# Side-chain swaps in a minibinder against a SnoaL-like protein

The target was a SnoaL-like domain-containing protein, and the sequence used here may represent just one domain of it.

Target sequence: MENIVEKFYTALKKCDGPTMASCYHKDVVFEDPAFGILKGERAKAMWLMLCESQKGKGFNVEFSDINANDKTGSAHWEAIYNFSKTGRKVHNKIDASFEFKDGLIIKHTDEFNLHKWAKQAMGIKGIFFGGMQFFKNKLQSQTNYLLDKFMA

Starting design, a 90-residue minibinder: MKISEMSKKEQKAFYKTMKKKLAKLLKKMEKKGISGEQVLNNPKYQKIFIKEMGADPDDDPEALKLAIKALNGISKGDDVPAQKFFDYLN

Modelled complex:
Amino acid sequence: MENIVEKFYTALKKCDGPTMASCYHKDVVFEDPAFGILKGERAKAMWLMLCESQKGKGFNVEFSDINANDKTGSAHWEAIYNFSKTGRKVHNKIDASFEFKDGLIIKHTDEFNLHKWAKQAMGIKGIFFGGMQFFKNKLQSQTNYLLDKFMA
Amino acid sequence: MKISEMSKKEQKAFYKTMKKKLAKLLKKMEKKGISGEQVLNNPKYQKIFIKEMGADPDDDPEALKLAIKALNGISKGDDVPAQKFFDYLN
């Protein structure tokens, strides 16, 4: 009845990381600008980490434009939250694409404007620096370090 | 993420990027008929500059003040205000 993309975002909206992880194939490949490429258990763990960190903190998710067939899918989703390092409000707008295998998500790509995210998350510093490759590289290093700690 | 903790090469790249963005903002203001000196001296034009920069006018007033001084400095070929702004953003 509910397609797997709708199940995934409904779980995210509830900060239900285990249900999100259950939507992923064991060989899933996830990619976004903030983490880079995450595979398998790392991709599942990233959503668990996000949900744990945001539970009870007013994390707001809206999703729309879900399209899916047996092989591919897409959705638009938006997140409103406070970025923990700066306390600044972020309203991120994401376009997601999916590939499916055995009824599970095997490829998931999130696309969003990283510079626009950085302007919101870091203010004036983000305005000037958030479009640099060095900034993206440093952000991905920091997010992956946190994920390593979460999984240890 | 502190810029001062990065390599000197990376710090130079951040500084150069900041100056380029300020120079582009100056050109946008000049297309509107507004000089860097007018932005420095005129609250009405300061509001326009802050909007063009995409900043929240209530966010970090000291950073905005330093950005305005840096803009005017660039219009005069004076890099000292840009250096002060860069140091503050660390």

The site on the target was mostly helical and rich in hydrophobic side chains. One stretch held Ile124, Lys125, Ile127, Phe128 and Phe129. A loop bearing Met132 led on to Phe134, Phe135, Lys138, Leu139 and Gln142, while Arg88 lay on a strand.

All structures were computed, and so was every verdict on whether a swap strengthened, weakened or maintained binding; nothing was measured. Each mutant was built on and compared with the current lead, the best design up to that point.

## 1. F14M, T17L and Y45F

Computed binding went up when F14M, T17L and Y45F entered the starting design together. In the binder's first helix, flexible Met14 lay against the target's Phe129, Met132 and Phe134, as the rigid phenylalanine had, and Leu17 took over threonine's contact with target Met132. Position 45, in the third helix, made no lasting contact with or without its hydroxyl.

Elsewhere, binder Lys21 gained a hydrogen bond to the backbone of target Phe128, and binder Ile3 left target Phe129. No single swap could be credited, and all three were carried forward in the current lead.

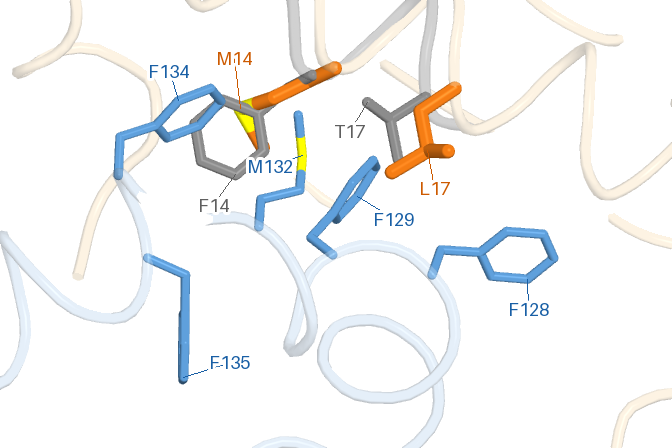
F14M and T17L near target Phe129, Met132 and Phe134, with old side chains in gray, new ones in orange and target residues in blue. Here and below, any dashes link polar atoms that lie close in one sampled model; only those that persist from model to model count as bonds in the text.

## 2. F85Y

F85Y brought a large predicted loss. Phe85, in the binder's fifth helix, had rested against the target's Ile124 and Phe128, whereas tyrosine reached only Phe128. A hydroxyl is costly to bury without a hydrogen-bond partner, and this version of the interface may have had no easy way to accommodate it. Phenylalanine stayed.

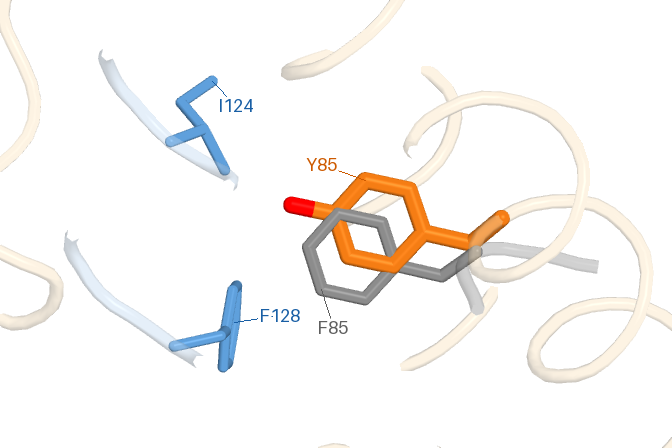
F85Y beside the target's Ile124 and Phe128.

## 3. M53Q

With M53Q, predicted affinity was far lower. Met53 in the binder's third helix had leaned on target Phe128, but glutamine met target Ile127 instead, as did binder Ala55. The binder also lost Met14's contact with target Met132, Leu64's with target Ile124, and Lys21's hydrogen bond to the target backbone.

Glutamine is about as long as methionine but ends in a polar amide, which probably suited this oily patch poorly. The swap was dropped.

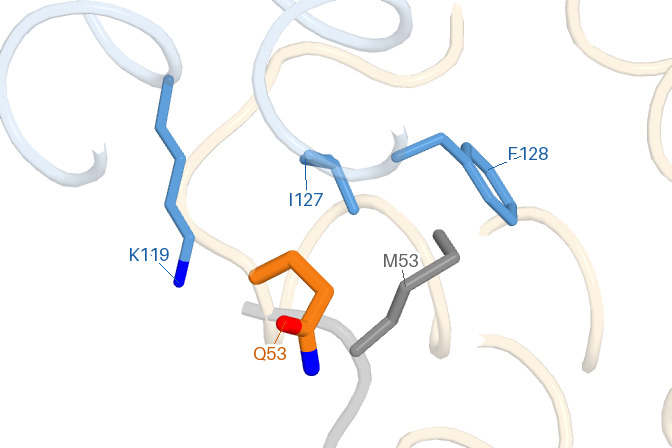
M53Q with the target's Lys119, Ile127 and Phe128.

## 4. L17T

L17T, which restored the starting residue, was predicted to be helpful. Both leucine and the smaller, more polar threonine touched target Met132, and the only other difference was that binder Leu89 parted from target Ile124, so the contacts did not explain the gain.

This mutant became the current lead, retaining F14M and Y45F. It suggested that the first mutant had owed its advantage to one or both of those swaps, with T17L a passenger.

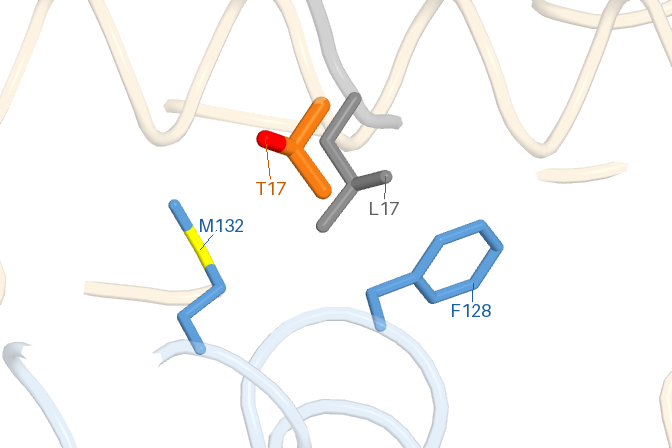
L17T next to the target's Phe128 and Met132.

## 5. D59E

Computed binding went down with D59E. Asp59, in a binder loop, formed a salt bridge with target Arg88, and glutamate kept it. Farther away, binder Met1 lost touch with target Gln142, while binder Leu89 gave up a backbone hydrogen bond to target Lys125 and regained target Ile124.

Preserving the charge was evidently not enough. Glutamate's extra methylene may have nudged the binder's position as the salt bridge formed. The current lead kept aspartate.

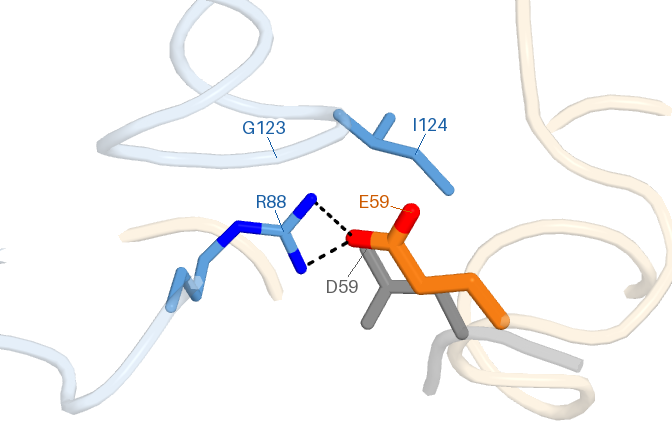
D59E alongside the target's Arg88, Gly123 and Ile124.

## 6. M14V

M14V was predicted to be harmful. From the binder's first helix, valine still reached the target's Phe129, Met132 and Phe134. Binder Ala63 picked up target Ile124, but binder Met1 lost target Gln142, and the backbone hydrogen bond between binder Leu89 and target Lys125 disappeared.

Valine is short, branches close to the backbone and is less at home in a helix, so it plausibly filled the space less well despite having the same neighbors. Methionine was retained.

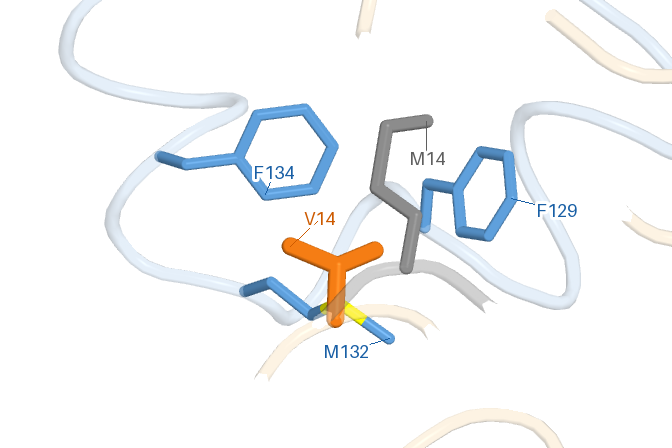
M14V among the target's Phe129, Met132 and Phe134.

## 7. K21I, G54W and D59W

Combining K21I, G54W and D59W sent computed binding sharply down. In the current lead, Lys21 of the first helix lay against target Phe128 and hydrogen-bonded to the backbone of target Ile127. Among the binder's loop residues, Gly54 only grazed target Ile127, and Asp59 paired with target Arg88.

The mutant could not be placed reliably on the target, so its contacts were unknown. Losing the lysine's amino group or adding bulky rings might have been responsible, but this mutant could not separate the causes. It was set aside.

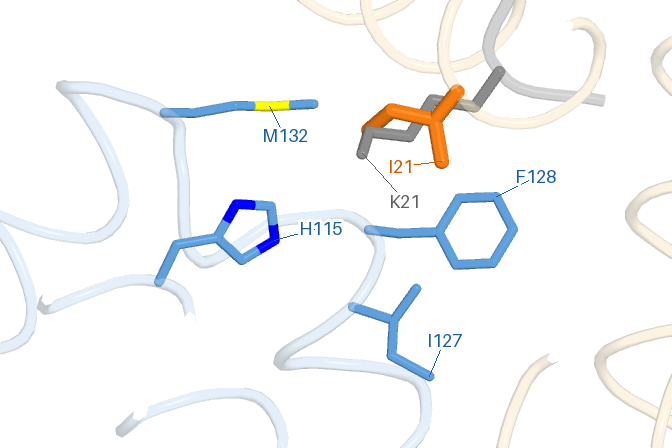
K21I with the target's His115, Ile127, Phe128 and Met132.

## 8. M6F

M6F produced a predicted gain. Met6, in the loop before the binder's first helix, had touched only target Phe134, while phenylalanine also reached the target's Phe135 and Lys138. Around it, binder Glu5 gained a backbone hydrogen bond to target Lys138 and binder Ala13 met target Phe134. Binder Leu89 also returned to target Ile124.

A broad, flat ring can sit against both aromatic neighbors and the hydrocarbon stem of a lysine, which may have settled this loop onto the target. The mutant became the current lead.

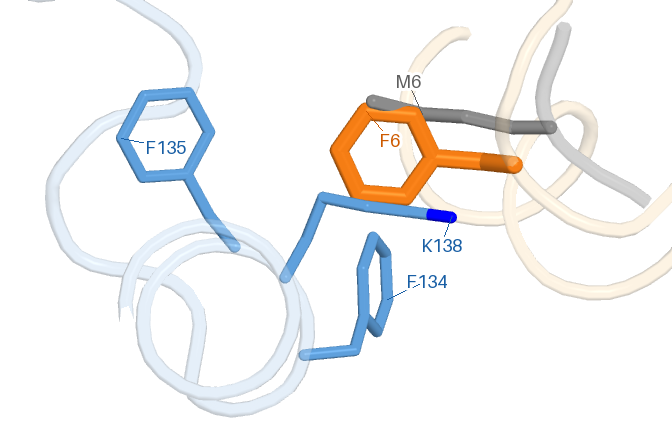
M6F beside the target's Phe134, Phe135 and Lys138.

## 9. F85Y

F85Y, now in a binder carrying Phe6, was predicted to be harmless. As before, tyrosine kept target Phe128 and lost target Ile124. This time, however, binder Met53 took up contact with target Ile124, and binder Leu89 moved from target Phe129 to Phe128.

That repacking, or a firmer hold around binder Phe6, may have absorbed a swap that had earlier been very costly. The price of the hydroxyl seemed to depend on the rest of the binder. With no gain, it was not adopted.

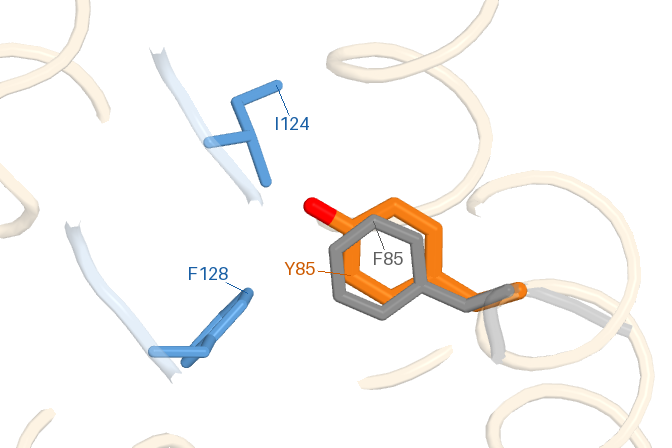
F85Y shown with the target's Ile124 and Phe128.

## 10. M18W, F86W and N90E

Predicted affinity was much lower after M18W, F86W and N90E. Trp18 in the binder's first helix still met the target's Phe128 and Phe129, and Trp86 in its fifth helix still met Phe129. At the binder's tail, Glu90 preserved the backbone hydrogen bond to target Lys125.

Binder Leu25 gained target Phe128, but the binder's Phe6, Met14 and Leu89 lost the target's Phe135, Phe129 and Ile124, respectively. Two tryptophans crowding the same target ring may have pushed other side chains away, although the new negative charge could also have mattered. None of the swaps was kept.

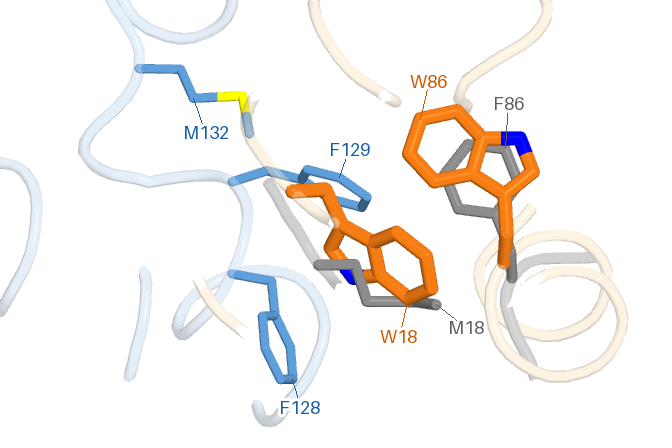
M18W and F86W around the target's Phe128, Phe129 and Met132.

## 11. I3L

I3L left computed binding essentially unchanged. In the binder's opening loop, leucine kept isoleucine's contact with target Phe129 and added target Lys125, while binder Asn90 lost its backbone hydrogen bond to that lysine. The two equally sized hydrophobic side chains appeared interchangeable here, and Ile3 remained in the current lead.

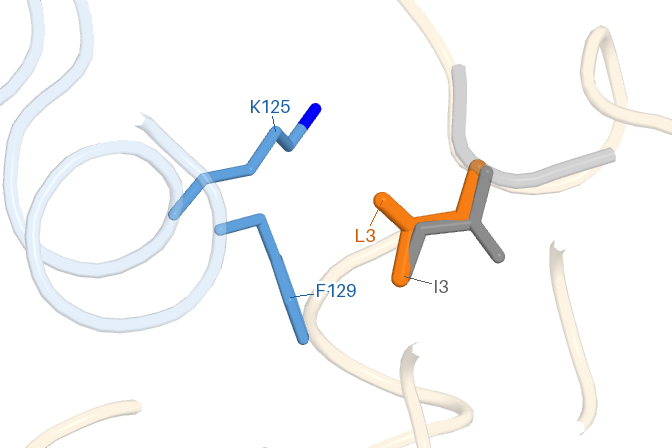
I3L near the target's Lys125 and Phe129.

## 12. M1Y

A predicted loss followed M1Y. The binder's first residue had nestled among the target's Met122, Phe135, Lys138, Leu139 and Gln142, with a backbone hydrogen bond to target Lys125. Tyrosine kept most of this and added a hydrogen bond to Gln142, but let go of Lys138. At the binder's other end, Leu89 lost target Ile124 and Asn90 lost its bond to target Lys125.

A pliable methionine probably followed this surface better than a stiff ring, even one offering a new hydrogen bond. The swap was not carried forward.

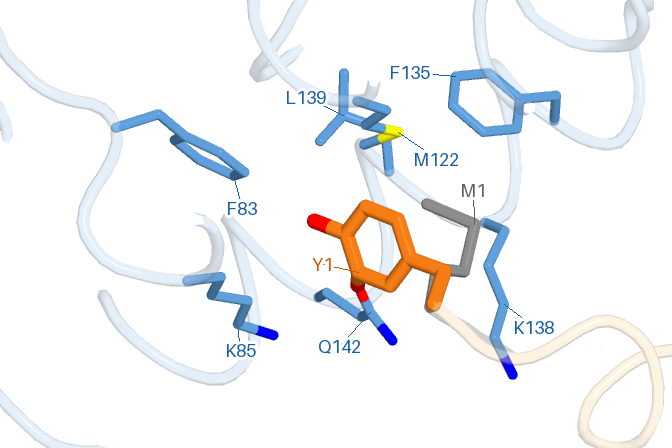
M1Y amid the target's Met122, Phe135, Lys138, Leu139 and Gln142.

## 13. E10R

The charge reversal E10R lowered predicted affinity. Either side chain lay against target Phe134 from the binder's first helix. With arginine, though, binder Phe6 lost target Phe135, and the hydrogen bonds from binder Glu5 to target Lys138 and from binder Lys21 to target Phe128 disappeared.

A positive charge may have been unwelcome on the side of the site bearing Lys138, although no direct contact showed this. The current lead kept glutamate.

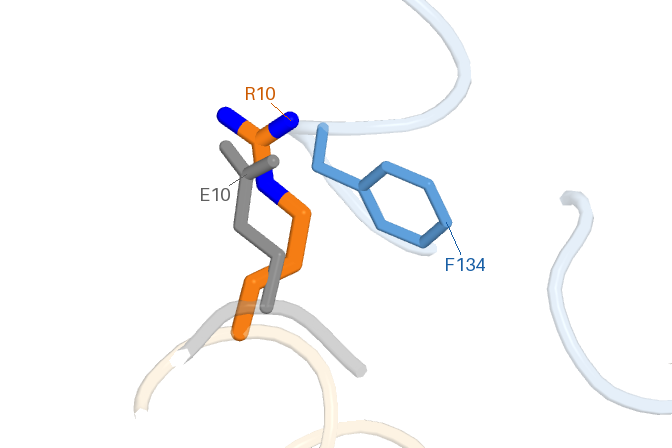
E10R next to the target's Phe134.

## 14. F6Y

Computed binding held steady with F6Y. Tyrosine in the binder's opening loop stayed against the target's Phe134 and Lys138 but no longer touched Phe135. This suggested that the benefit at position 6 came from having an aromatic ring more than from that particular contact. Phenylalanine stayed in place.

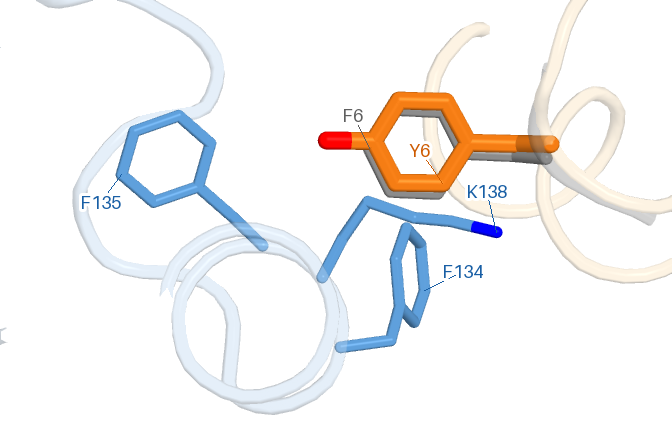
F6Y with the target's Phe134, Phe135 and Lys138.

## 15. M53L

M53L was predicted to be neutral. Leucine in the binder's third helix maintained methionine's contact with target Phe128 and added target Ile127. Glutamine had also reached Ile127, but had lost Phe128 and fared far worse, so a nonpolar side chain against Phe128 seemed to be what counted. The current lead was unchanged.

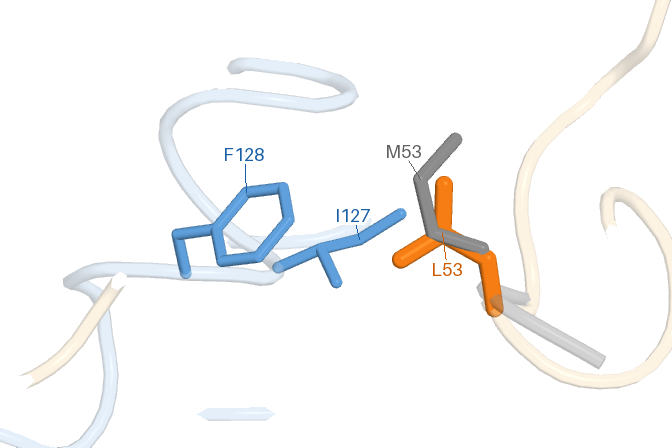
M53L beside the target's Ile127 and Phe128.

## 16. D59W

On its own, D59W left predicted affinity about the same. The binder loop gave up its salt bridge, and tryptophan instead spread across the target's Arg88, Gly123, Ile124 and Ile127. The new packing plausibly made up for the lost charge pair.

This pointed toward K21I, G54W or the combination as the trouble in the seventh mutant, though the current lead had changed since then. Aspartate was retained.

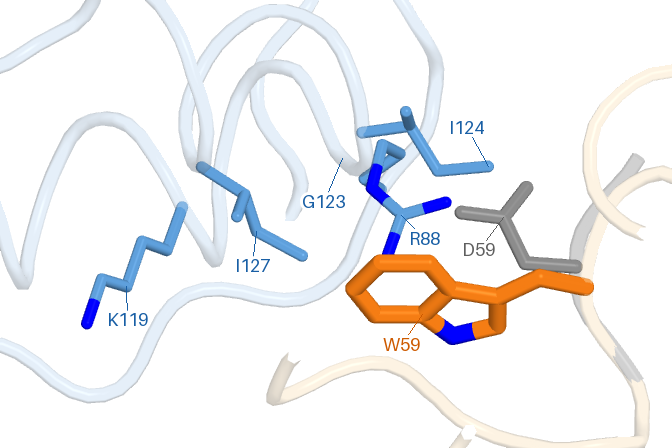
D59W near the target's Arg88, Gly123, Ile124 and Ile127.

## 17. F6I, M14A and F86I

Together, F6I, M14A and F86I caused a steep predicted loss. Binder Phe6 had covered the target's Phe134, Phe135 and Lys138, binder Met14 had spanned the target's Phe129, Met132 and Phe134, and binder Phe86 had pressed on target Phe129.

No trustworthy arrangement of the mutant complex emerged, leaving no new contacts to compare. Each swap shrank a hydrophobic side chain, and their combined effect probably removed too much packing surface, but none could be blamed alone. All were discarded.

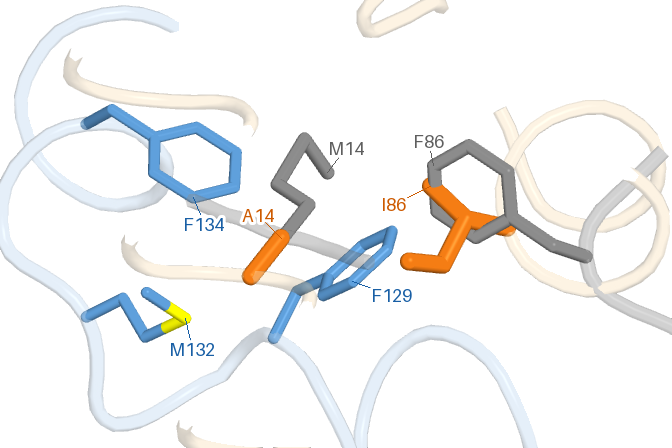
M14A and F86I with the target's Phe129, Met132 and Phe134.

## The final design and what this target wants

The best design overall was the eighth mutant, which differed from the start by M6F, F14M and Y45F. Its predicted affinity was far higher than the starting design's, and its interface was modelled with confidence.

Final sequence: MKISEFSKKEQKAMYKTMKKKLAKLLKKMEKKGISGEQVLNNPKFQKIFIKEMGADPDDDPEALKLAIKALNGISKGDDVPAQKFFDYLN

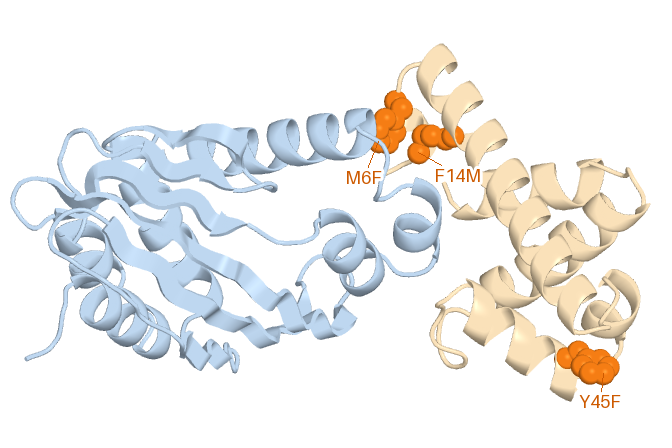
The whole final complex, with the target in pale blue, the binder in pale orange and side chains that differ from the start as orange spheres.

The predictions favored a closely fitted hydrophobic face over the target's Ile124, Phe128 and Phe129, supplied by the binder's Ile3, Met18, Leu22, Met53, Leu64, Phe85, Phe86 and Leu89. Toward the target's Phe134 and Phe135, they favored an aromatic ring at binder position 6, methionine over tyrosine at 1, methionine over valine at 14, and glutamate over arginine at 10. Threonine was preferred to leucine at binder position 17. Hydrogen bonds involving the binder's Lys21 side chain and its backbone near both ends completed the interface.

There was room for leucine at binder positions 3 and 53, and position 59 accepted either aspartate's salt bridge or tryptophan's packing, though glutamate did worse. The predictions argued against a polar amide at 53 and for caution with tyrosine at 85. They also disfavored the combinations that added several bulky rings or trimmed several hydrophobic side chains at once.